# A minibinder on the helical surface of a NarL/FixJ response regulator

The binder covered a mostly helical surface of a DNA-binding NarL/FixJ family response regulator from Dyadobacter, where exposed leucines and methionines lay beside lysines and glutamates. All structures and changes in binding described here were computed, not measured.

Target sequence: MYHILIIDDHPMVSVGVQAIIKTVVENSTIAFAYSFQEGLDVLAKTPVDLMVLDLAIPGSRGAEMIGAYREVQPDLKILVFSGRDELTNAPICLHRGANGFLHKNSFDSETAKAIRMILENKKYVSPKLKEAMLSNLMEGKSMQADPTAALTAREREVLGLLLTGKWLKSIADELNVKISTVGTQKNRIFKKMGVDNIVDLAKKFWYLEQSTADHL

Starting minibinder, 92 residues: SEEERERVRQRLRRILREAFDKYLEGELGDEELQEYVRELREILERNRDLFSKKRFEKLKELFDHFSSPENFFDFLIIFFYLNVYGGRRFRQ

Predicted structure:
Amino acid sequence: MYHILIIDDHPMVSVGVQAIIKTVVENSTIAFAYSFQEGLDVLAKTPVDLMVLDLAIPGSRGAEMIGAYREVQPDLKILVFSGRDELTNAPICLHRGANGFLHKNSFDSETAKAIRMILENKKYVSPKLKEAMLSNLMEGKSMQADPTAALTAREREVLGLLLTGKWLKSIADELNVKISTVGTQKNRIFKKMGVDNIVDLAKKFWYLEQSTADHL
Amino acid sequence: SEEERERVRQRLRRILREAFDKYLEGELGDEELQEYVRELREILERNRDLFSKKRFEKLKELFDHFSSPENFFDFLIIFFYLNVYGGRRFRQ
Repeated sequence: MYHILIIDDHPMVSVGVQAIIKTVVENSTIAFAYSFQEGLDVLAKTPVDLMVLDLAIPGSRGAEMIGAYREVQPDLKILVFSGRDELTNAPICLHRGANGFLHKNSFDSETAKAIRMILENKKYVSPKLKEAMLSNLMEGKSMQADPTAALTAREREVLGLLLTGKWLKSIADELNVKISTVGTQKNRIFKKMGVDNIVDLAKKFWYLEQSTADHL
Repeated sequence: SEEERERVRQRLRRILREAFDKYLEGELGDEELQEYVRELREILERNRDLFSKKRFEKLKELFDHFSSPENFFDFLIIFFYLNVYGGRRFRQ
């Protein structure tokens, strides 16, 4: 008997995922939540084997929700089920501990496979993402523009200060702006860099710092 | 030659794919990972002249971080993430 929680604020999506789950597992109970907070409330009351998590729900914290839910139930398995672009969004979700990432346009057979694998204590990475990761590693070609190129001059200045470990108040004082302005710019930087926190930003910057001087 | 370069890339890719598949299945242990890492390092060092200096150093640094199956997965994900988004130094 598996206890499965589907978190999506579109009821037709939840019904569709439920139908697929019923083809994969003979005995399951399926609960629904429609927001980040409802997900927390369910986990506080009921053990869950698998969560199917949409990132675009009320109260969403993006990929940070994975860690937040895992704090309530450390053994919770999480399949992210998202309409967001897989190549740009799946890496951070997997890094945050998701057991898989599946795009909402995936075939029912692939969705069923992902659910089955995760319930068997395996991880799901789509064939597309796996091949992109391995191919990109060996060939070194970018599939997307440098995300730091999308930062404004001010955002780049704030990024540099964040990476030195300065507090937002110190940055605001140095730049002669309000703390709220720095906070807004920090959030914009995080969004543009595809990260949710300063630790992951620092890891991304560490890899950038390891690049030698050749800029091609 | 470009043919040699491609053969080496294919060898590295096959080893990484095998290790990655085992990790996804929950079958990659610490000892087995280190054997994969040893093989990856040997291939990279033996074929140093086929890589640009920048490329060689990036791969060497990446392989040095493969200290456990979880680190293998995490740094492979981070390396891909950085390559997809590209990297520029923020220094002036």

Binder helix 1 ran along the target from K122 to E139, and helix 3 met target L137. Helix 4 lay between two target stretches, T88 to H95 and L129 to L137. Each mutant was made from the best design so far, called the template, and edited positions always belong to the binder.

## Helices 1, 3 and 4 across the target face

Mutant 1 combined K to V at position 54 with Y to F at position 81. Relative to the template, it was predicted to be a roughly equivalent binder. In helix 3, valine gave up the lysine's contact with target D214. In helix 4, phenylalanine kept target P91 and, in a shifted pose, also reached K204, Y207 and L208. The added contacts brought no net benefit, and neither edit was kept.

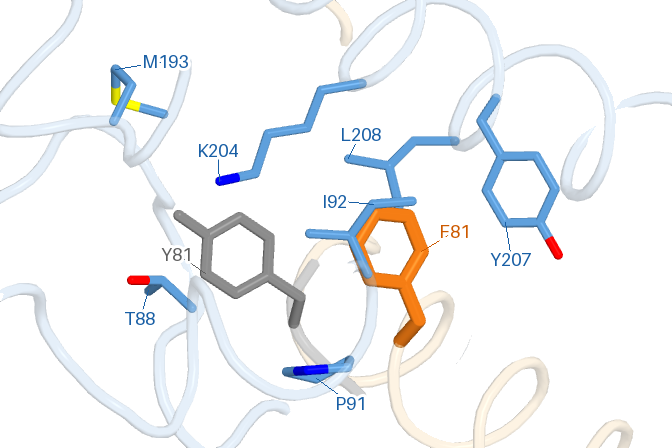
Y to F at position 81 near target P91, K204, Y207 and L208, with the old side chain gray, the new one orange and target residues blue. The close-ups each come from a single predicted structure, whose polar contacts are dashed; the text follows the consensus of the predictions, so the two can differ.

Mutant 2 carried I to G at position 77 and R to K at position 89. Following these edits, predicted binding was greatly reduced. Binder I77 had rested against target P91, L94, H95 and M133, whereas loop residue R89 had no stable partner. The mutant could not be placed reliably and was dropped. Glycine removes nonpolar bulk and destabilizes helices, making it the likelier cause, though it was not tested alone.

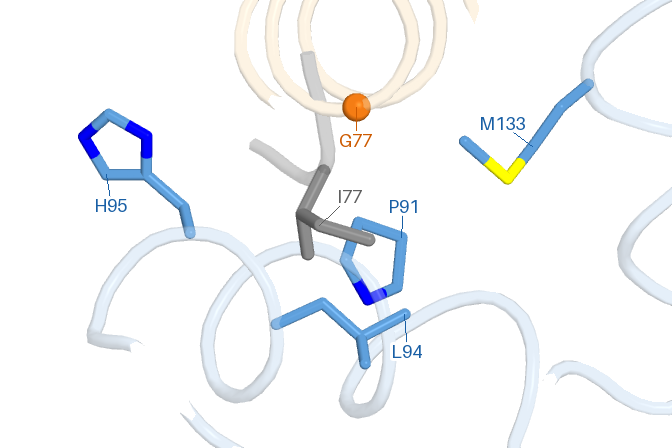
I to G at position 77, with target P91, L94, H95 and M133.

Mutant 3 had R to M at position 17, D to A at position 21 and L to F at position 59. Given these edits, the binder was expected to bind far worse. Binder R17 and D21 had formed salt bridges with target E131 and K130, respectively, and L59 had touched target L137. No dependable complex emerged. Removing complementary charges from helix 1 was a plausible cause, but the effects could not be separated, and the template stood.

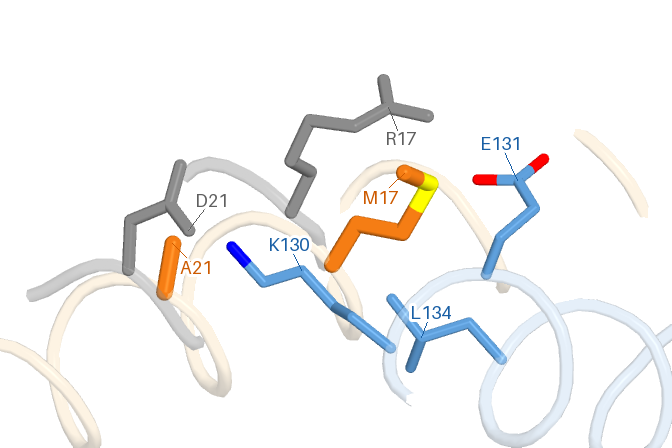
R to M at position 17 and D to A at position 21, with target K130, E131 and L134.

Mutant 4 paired F to H at position 20 with F to M at position 80. The prediction placed it far below the template. Binder F20 had covered target V125, K130 and M133, while F80 had sat among target P91, L129, A132, M133 and N136. Histidine is more polar and methionine more flexible, so packing around target M133 may have suffered from either side. With no trustworthy pose, this remained an inference, and both edits were discarded.

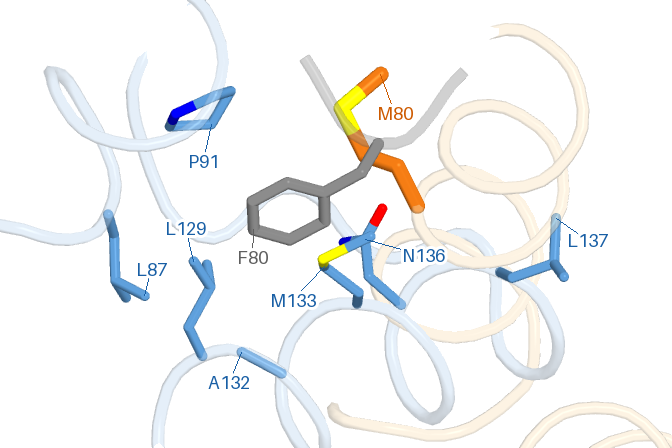
F to M at position 80, overlaid on the earlier pose among target P91, L129, M133 and N136.

## The loop after helix 4 and the charged edge

Mutant 5 changed R to H at position 89. Compared with the template, this gave an about equally good binder in the model. The arginine had no lasting contact, while histidine lay against target K192 and hydrogen-bonded to its backbone. Binder Y81 also gained a hydrogen bond to target K204. Such peripheral bonds may only replace bonds to water. The edit was not kept.

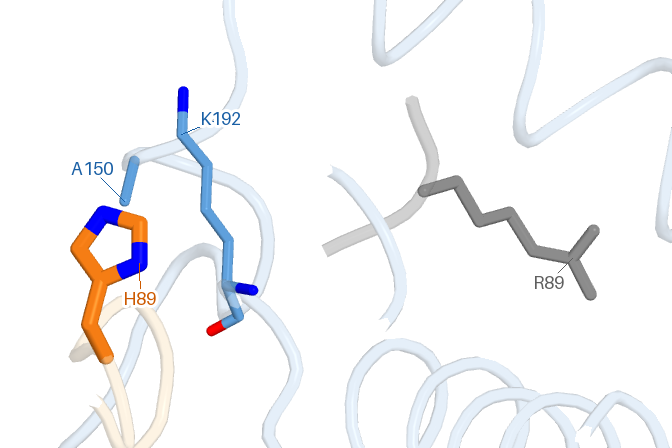
R to H at position 89 near target A150 and K192, with the old binder overlaid on the new pose.

Mutant 6 changed R to K at position 13. After this edit, predicted binding was enhanced. In helix 1, the arginine had touched target S135 and paired with E139. As the pose shifted, lysine paired with target E131 instead, hydrogen-bonded to S135 and lay along L134, S135 and M138. The charge was unchanged, so the slimmer side chain probably fitted this target helix better. This mutant became the template.

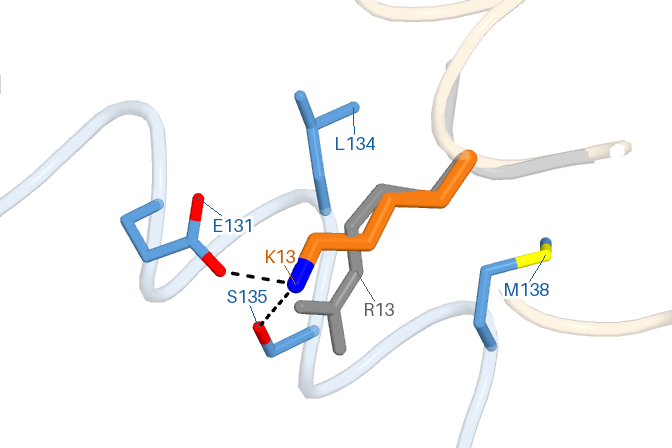
R to K at position 13 near target E131, L134, S135 and M138, with the old binder overlaid on the new pose.

Mutant 7 changed F to Y at position 73. With this edit, the binder was expected to bind better. Both rings, in helix 4, lay against target K123. The pose moved, and binder R55 lost its hydrogen bond to the backbone of target L137. A hydroxyl may suit the polar surroundings of a lysine, but no new contact explained the gain. Y73 was carried forward.

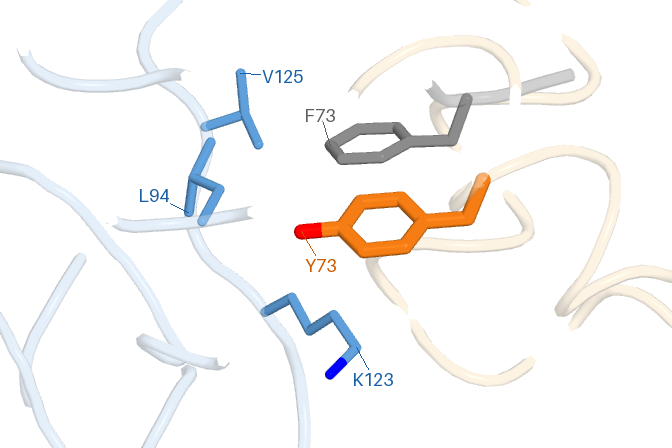
F to Y at position 73, with target L94, K123 and V125.

Mutant 8 changed D to Q at position 21. Its computed binding fell far below the template's. The aspartate had formed a salt bridge with target K130, and with the longer, neutral glutamine no reliable binding arrangement was found. This single edit suggested that the charge, the short reach of aspartate, or both helped to locate helix 1. D21 stayed.

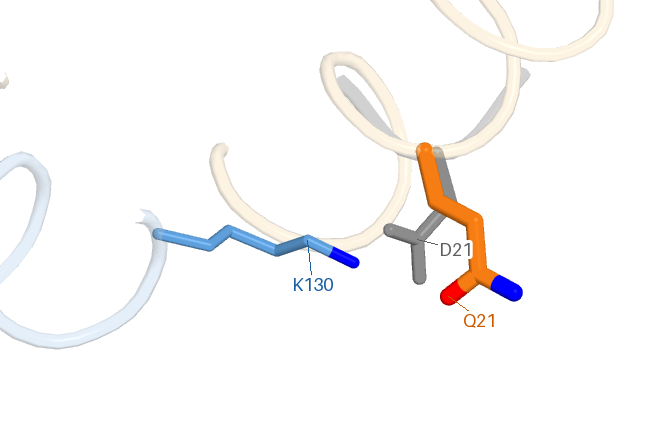
D to Q at position 21, overlaid on the earlier pose beside target K130.

Mutant 9 combined D to N at position 21 with L to V at position 24. Relative to the template, it was predicted to be a much poorer binder. Asparagine, close to aspartate in size, replaced the salt bridge to target K130 with a hydrogen bond. Valine kept the backbone hydrogen bond with target K123 but no longer reached V125. In the shifted pose, helix 3 regained contacts with target L137, evidently without compensating. The result again pointed to the charge at position 21, although valine may have contributed. Neither edit was kept.

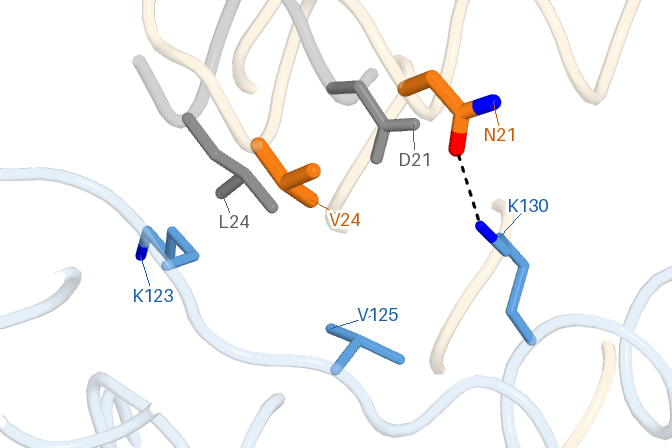
D to N at position 21 and L to V at position 24, with target K123, V125 and K130.

## The loops flanking helix 4

Mutant 10 carried L to N at position 82 and G to T at position 86. Following these edits, modelled binding was essentially unaltered. Neither old residue had a steady partner in the template, and the new ones only grazed target Y207 and L208. The pose shifted, breaking binder L24's backbone bond with target K123 and binder E25's salt bridge with target K122, at no evident net cost. The template was retained.

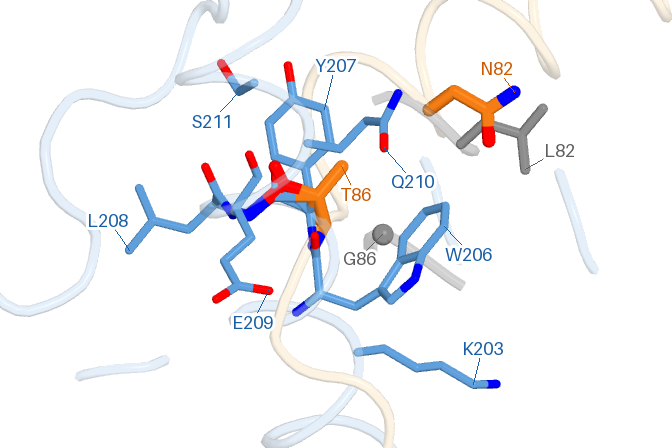
L to N at position 82 and G to T at position 86, near target Y207 and L208.

Mutant 11 had F to K at position 66 and F to Y at position 90. Given this pair, the binder was expected to bind far worse. Both sat in loops, where F66 had only brushed target L137 and F90 had no persistent contact. The mutant had no credible pose, and the old contacts did not explain why. Lysine might have disturbed the binder's own hydrophobic packing. Both edits were dropped.

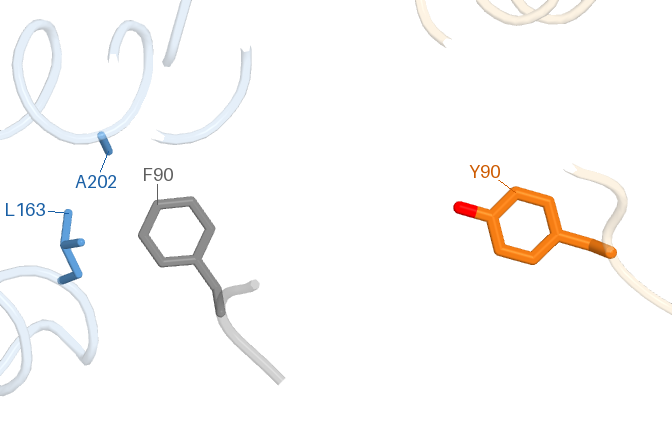
F to Y at position 90, overlaid on the earlier pose near target L163 and A202.

Mutant 12 changed R to Y at position 89. The prediction put it about level with the template. Although the pose moved, neither side chain held on to the target. Together with the earlier histidine, this suggested that the loop position contributed little. R89 stayed.

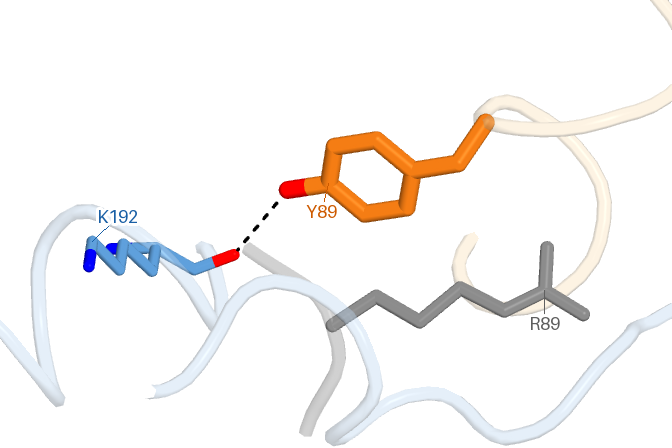
R to Y at position 89 near target K192, with the old binder overlaid on the new pose.

## The surface around target H95 and M133

Mutant 13 changed I to A at position 77. Against the template, this made a far poorer binder in the model. Isoleucine had contacted target L94, H95 and M133, and the alanine mutant could not be positioned with any certainty. Because alanine favors helices, lost nonpolar bulk was a better explanation than a weakened helix, and it also fitted the glycine result. The edit was discarded.

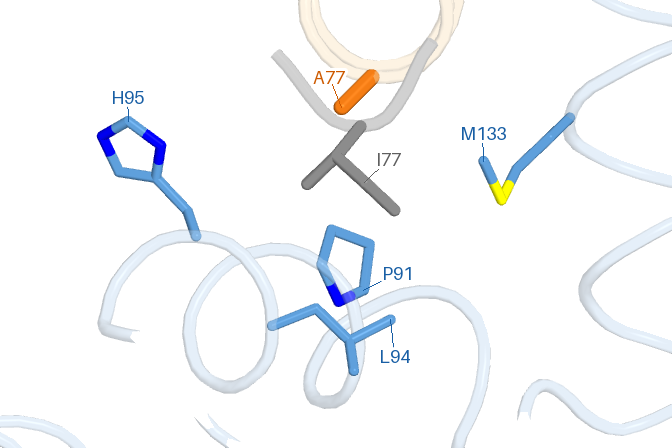
I to A at position 77, overlaid on the earlier pose among target P91, L94, H95 and M133.

Mutant 14 paired R to K at position 9 with I to L at position 77. After these edits, predicted binding improved. Binder R9 had only skimmed target M138 and E139, whereas lysine formed a salt bridge with E139 in an adjusted pose. Leucine preserved the bulk of isoleucine and its contacts with target L94, H95 and M133. Either the new charge pair or a better nonpolar fit could have helped, and both edits entered the template.

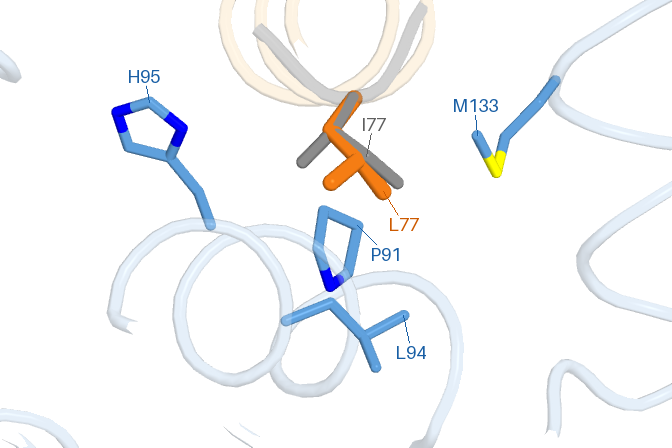
I to L at position 77 near target L94, H95 and M133, with the old binder overlaid on the new pose.

Mutant 15 changed F to Y at position 80. With this edit, the binder was expected to bind much as before. Despite a shift in pose, tyrosine touched the same target residues as phenylalanine: L87, P91, L129, A132, M133 and N136. The pocket apparently had room for the hydroxyl, which made no hydrogen bond to the target. The template did not change.

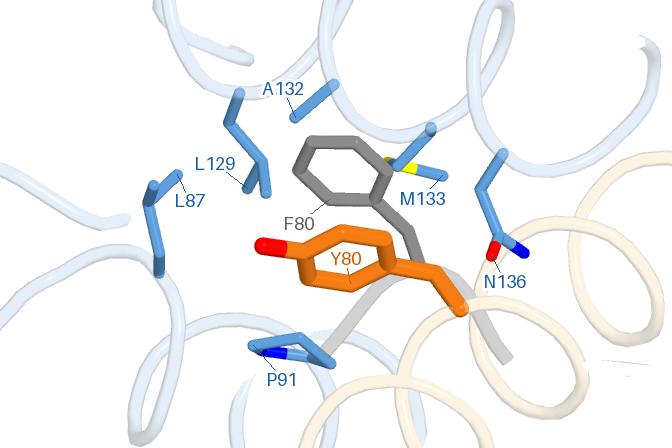
F to Y at position 80, with target L87, P91, L129, A132, M133 and N136.

Mutant 16 combined I to E at position 78 with F to Y at position 80. Its computed binding placed it above the template. Isoleucine had simply leaned on target H95, whereas glutamate hydrogen-bonded to it. Binder Y80 now bonded to the backbone of target L87 while keeping its other ring contacts. In the new pose, binder F20 reached target L134, and binder L24 lost its backbone bond with target K123. Since tyrosine alone had been neutral, glutamate appeared to make the difference, by itself or in cooperation with Y80. Both were carried forward.

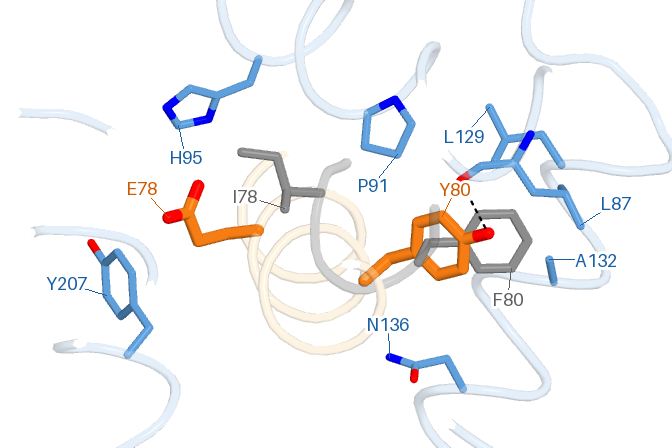
I to E at position 78 and F to Y at position 80, with target L87, P91, H95 and N136.

## Target L134 to M138 and the rim at T88

Mutant 17 had L to F at position 59, D to I at position 74 and Y to L at position 85. Relative to the template, it was predicted to be a better binder. Binder L59 had scarcely reached target L137 and M138, while the larger phenylalanine settled against M138. Isoleucine lightly touched target H95, where aspartate had made no steady contact. Leucine rested on target T88, replacing tyrosine's hydrogen bond to that residue's backbone and its contact with target G194.

As the pose shifted, binder L24 recovered its backbone bond, E78 added packing against target H95, and binder N83 let go of target N136. Better nonpolar coverage may have outweighed the lost hydrogen bonds, but no single edit could be credited. All three were kept.

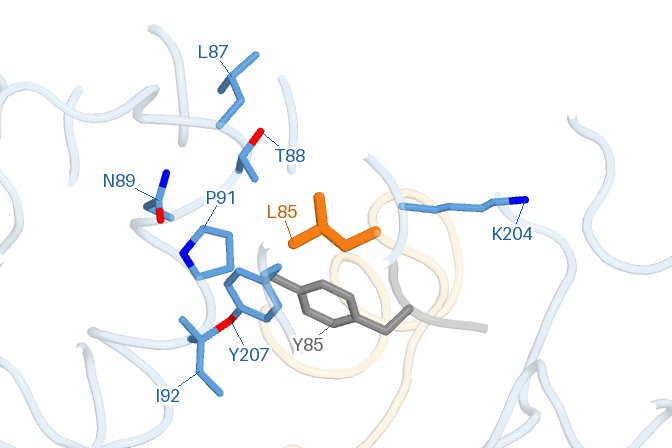
Y to L at position 85, with target L87, T88, P91 and I92.

Mutant 18 changed L to V at position 16. Following this edit, predicted binding was about the same. In helix 1, valine retained the contact with target L137 and added L134, which binder F20 ceased to touch. Packing seemed to have been redistributed without gain, and L16 stayed.

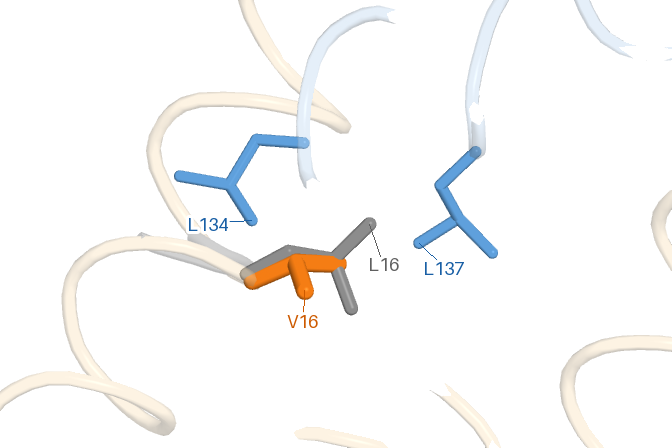
L to V at position 16 near target L134 and L137, with the old binder overlaid on the new pose.

## The whole interface

Mutant 17 was the best design overall, with a confidently modelled interface and far better predicted binding than the start. It had acquired K9, K13, F59, Y73, I74, L77, E78, Y80 and L85.

Final sequence: SEEERERVKQRLKRILREAFDKYLEGELGDEELQEYVRELREILERNRDLFSKKRFEKFKELFDHFSSPENFYIFLLEFYYLNVLGGRRFRQ

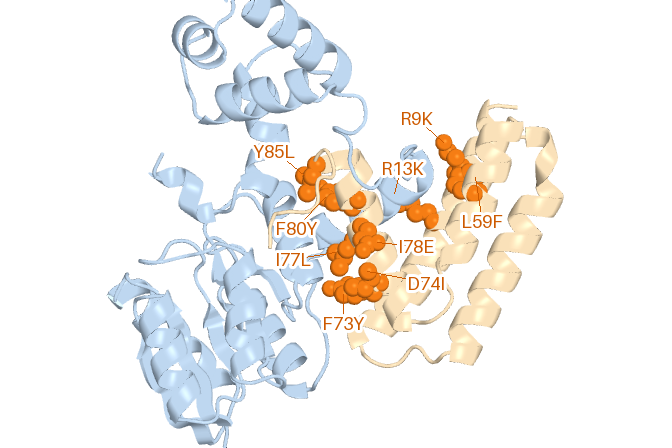
The final complex, with the target pale blue, the binder pale orange and side chains that differ from the start as orange spheres.

The predictions favored a nonpolar center built around target M133 and L137. Binder position 77 called for leucine or isoleucine, and position 80 for an aromatic ring, either phenylalanine or tyrosine. Binder F20 and F79 extended this center, position 16 accepted leucine or valine, and F59 covered target M138 as part of a favorable group of edits.

Around that center, the predictions favored matched polar partners: binder D21 for target K130, binder K13 and R17 for target E131, binder K9 for target E139, and binder E78 for target H95. Tyrosine was preferred to phenylalanine at position 73, beside target K123. The clearest things to avoid were shrinking position 77 and neutralizing position 21. Paired replacements of the phenylalanines at 20 and 80, or at 66 and 90, were also strongly disfavored, while extra contacts toward target K192 and K204 to L208 brought no predicted gain.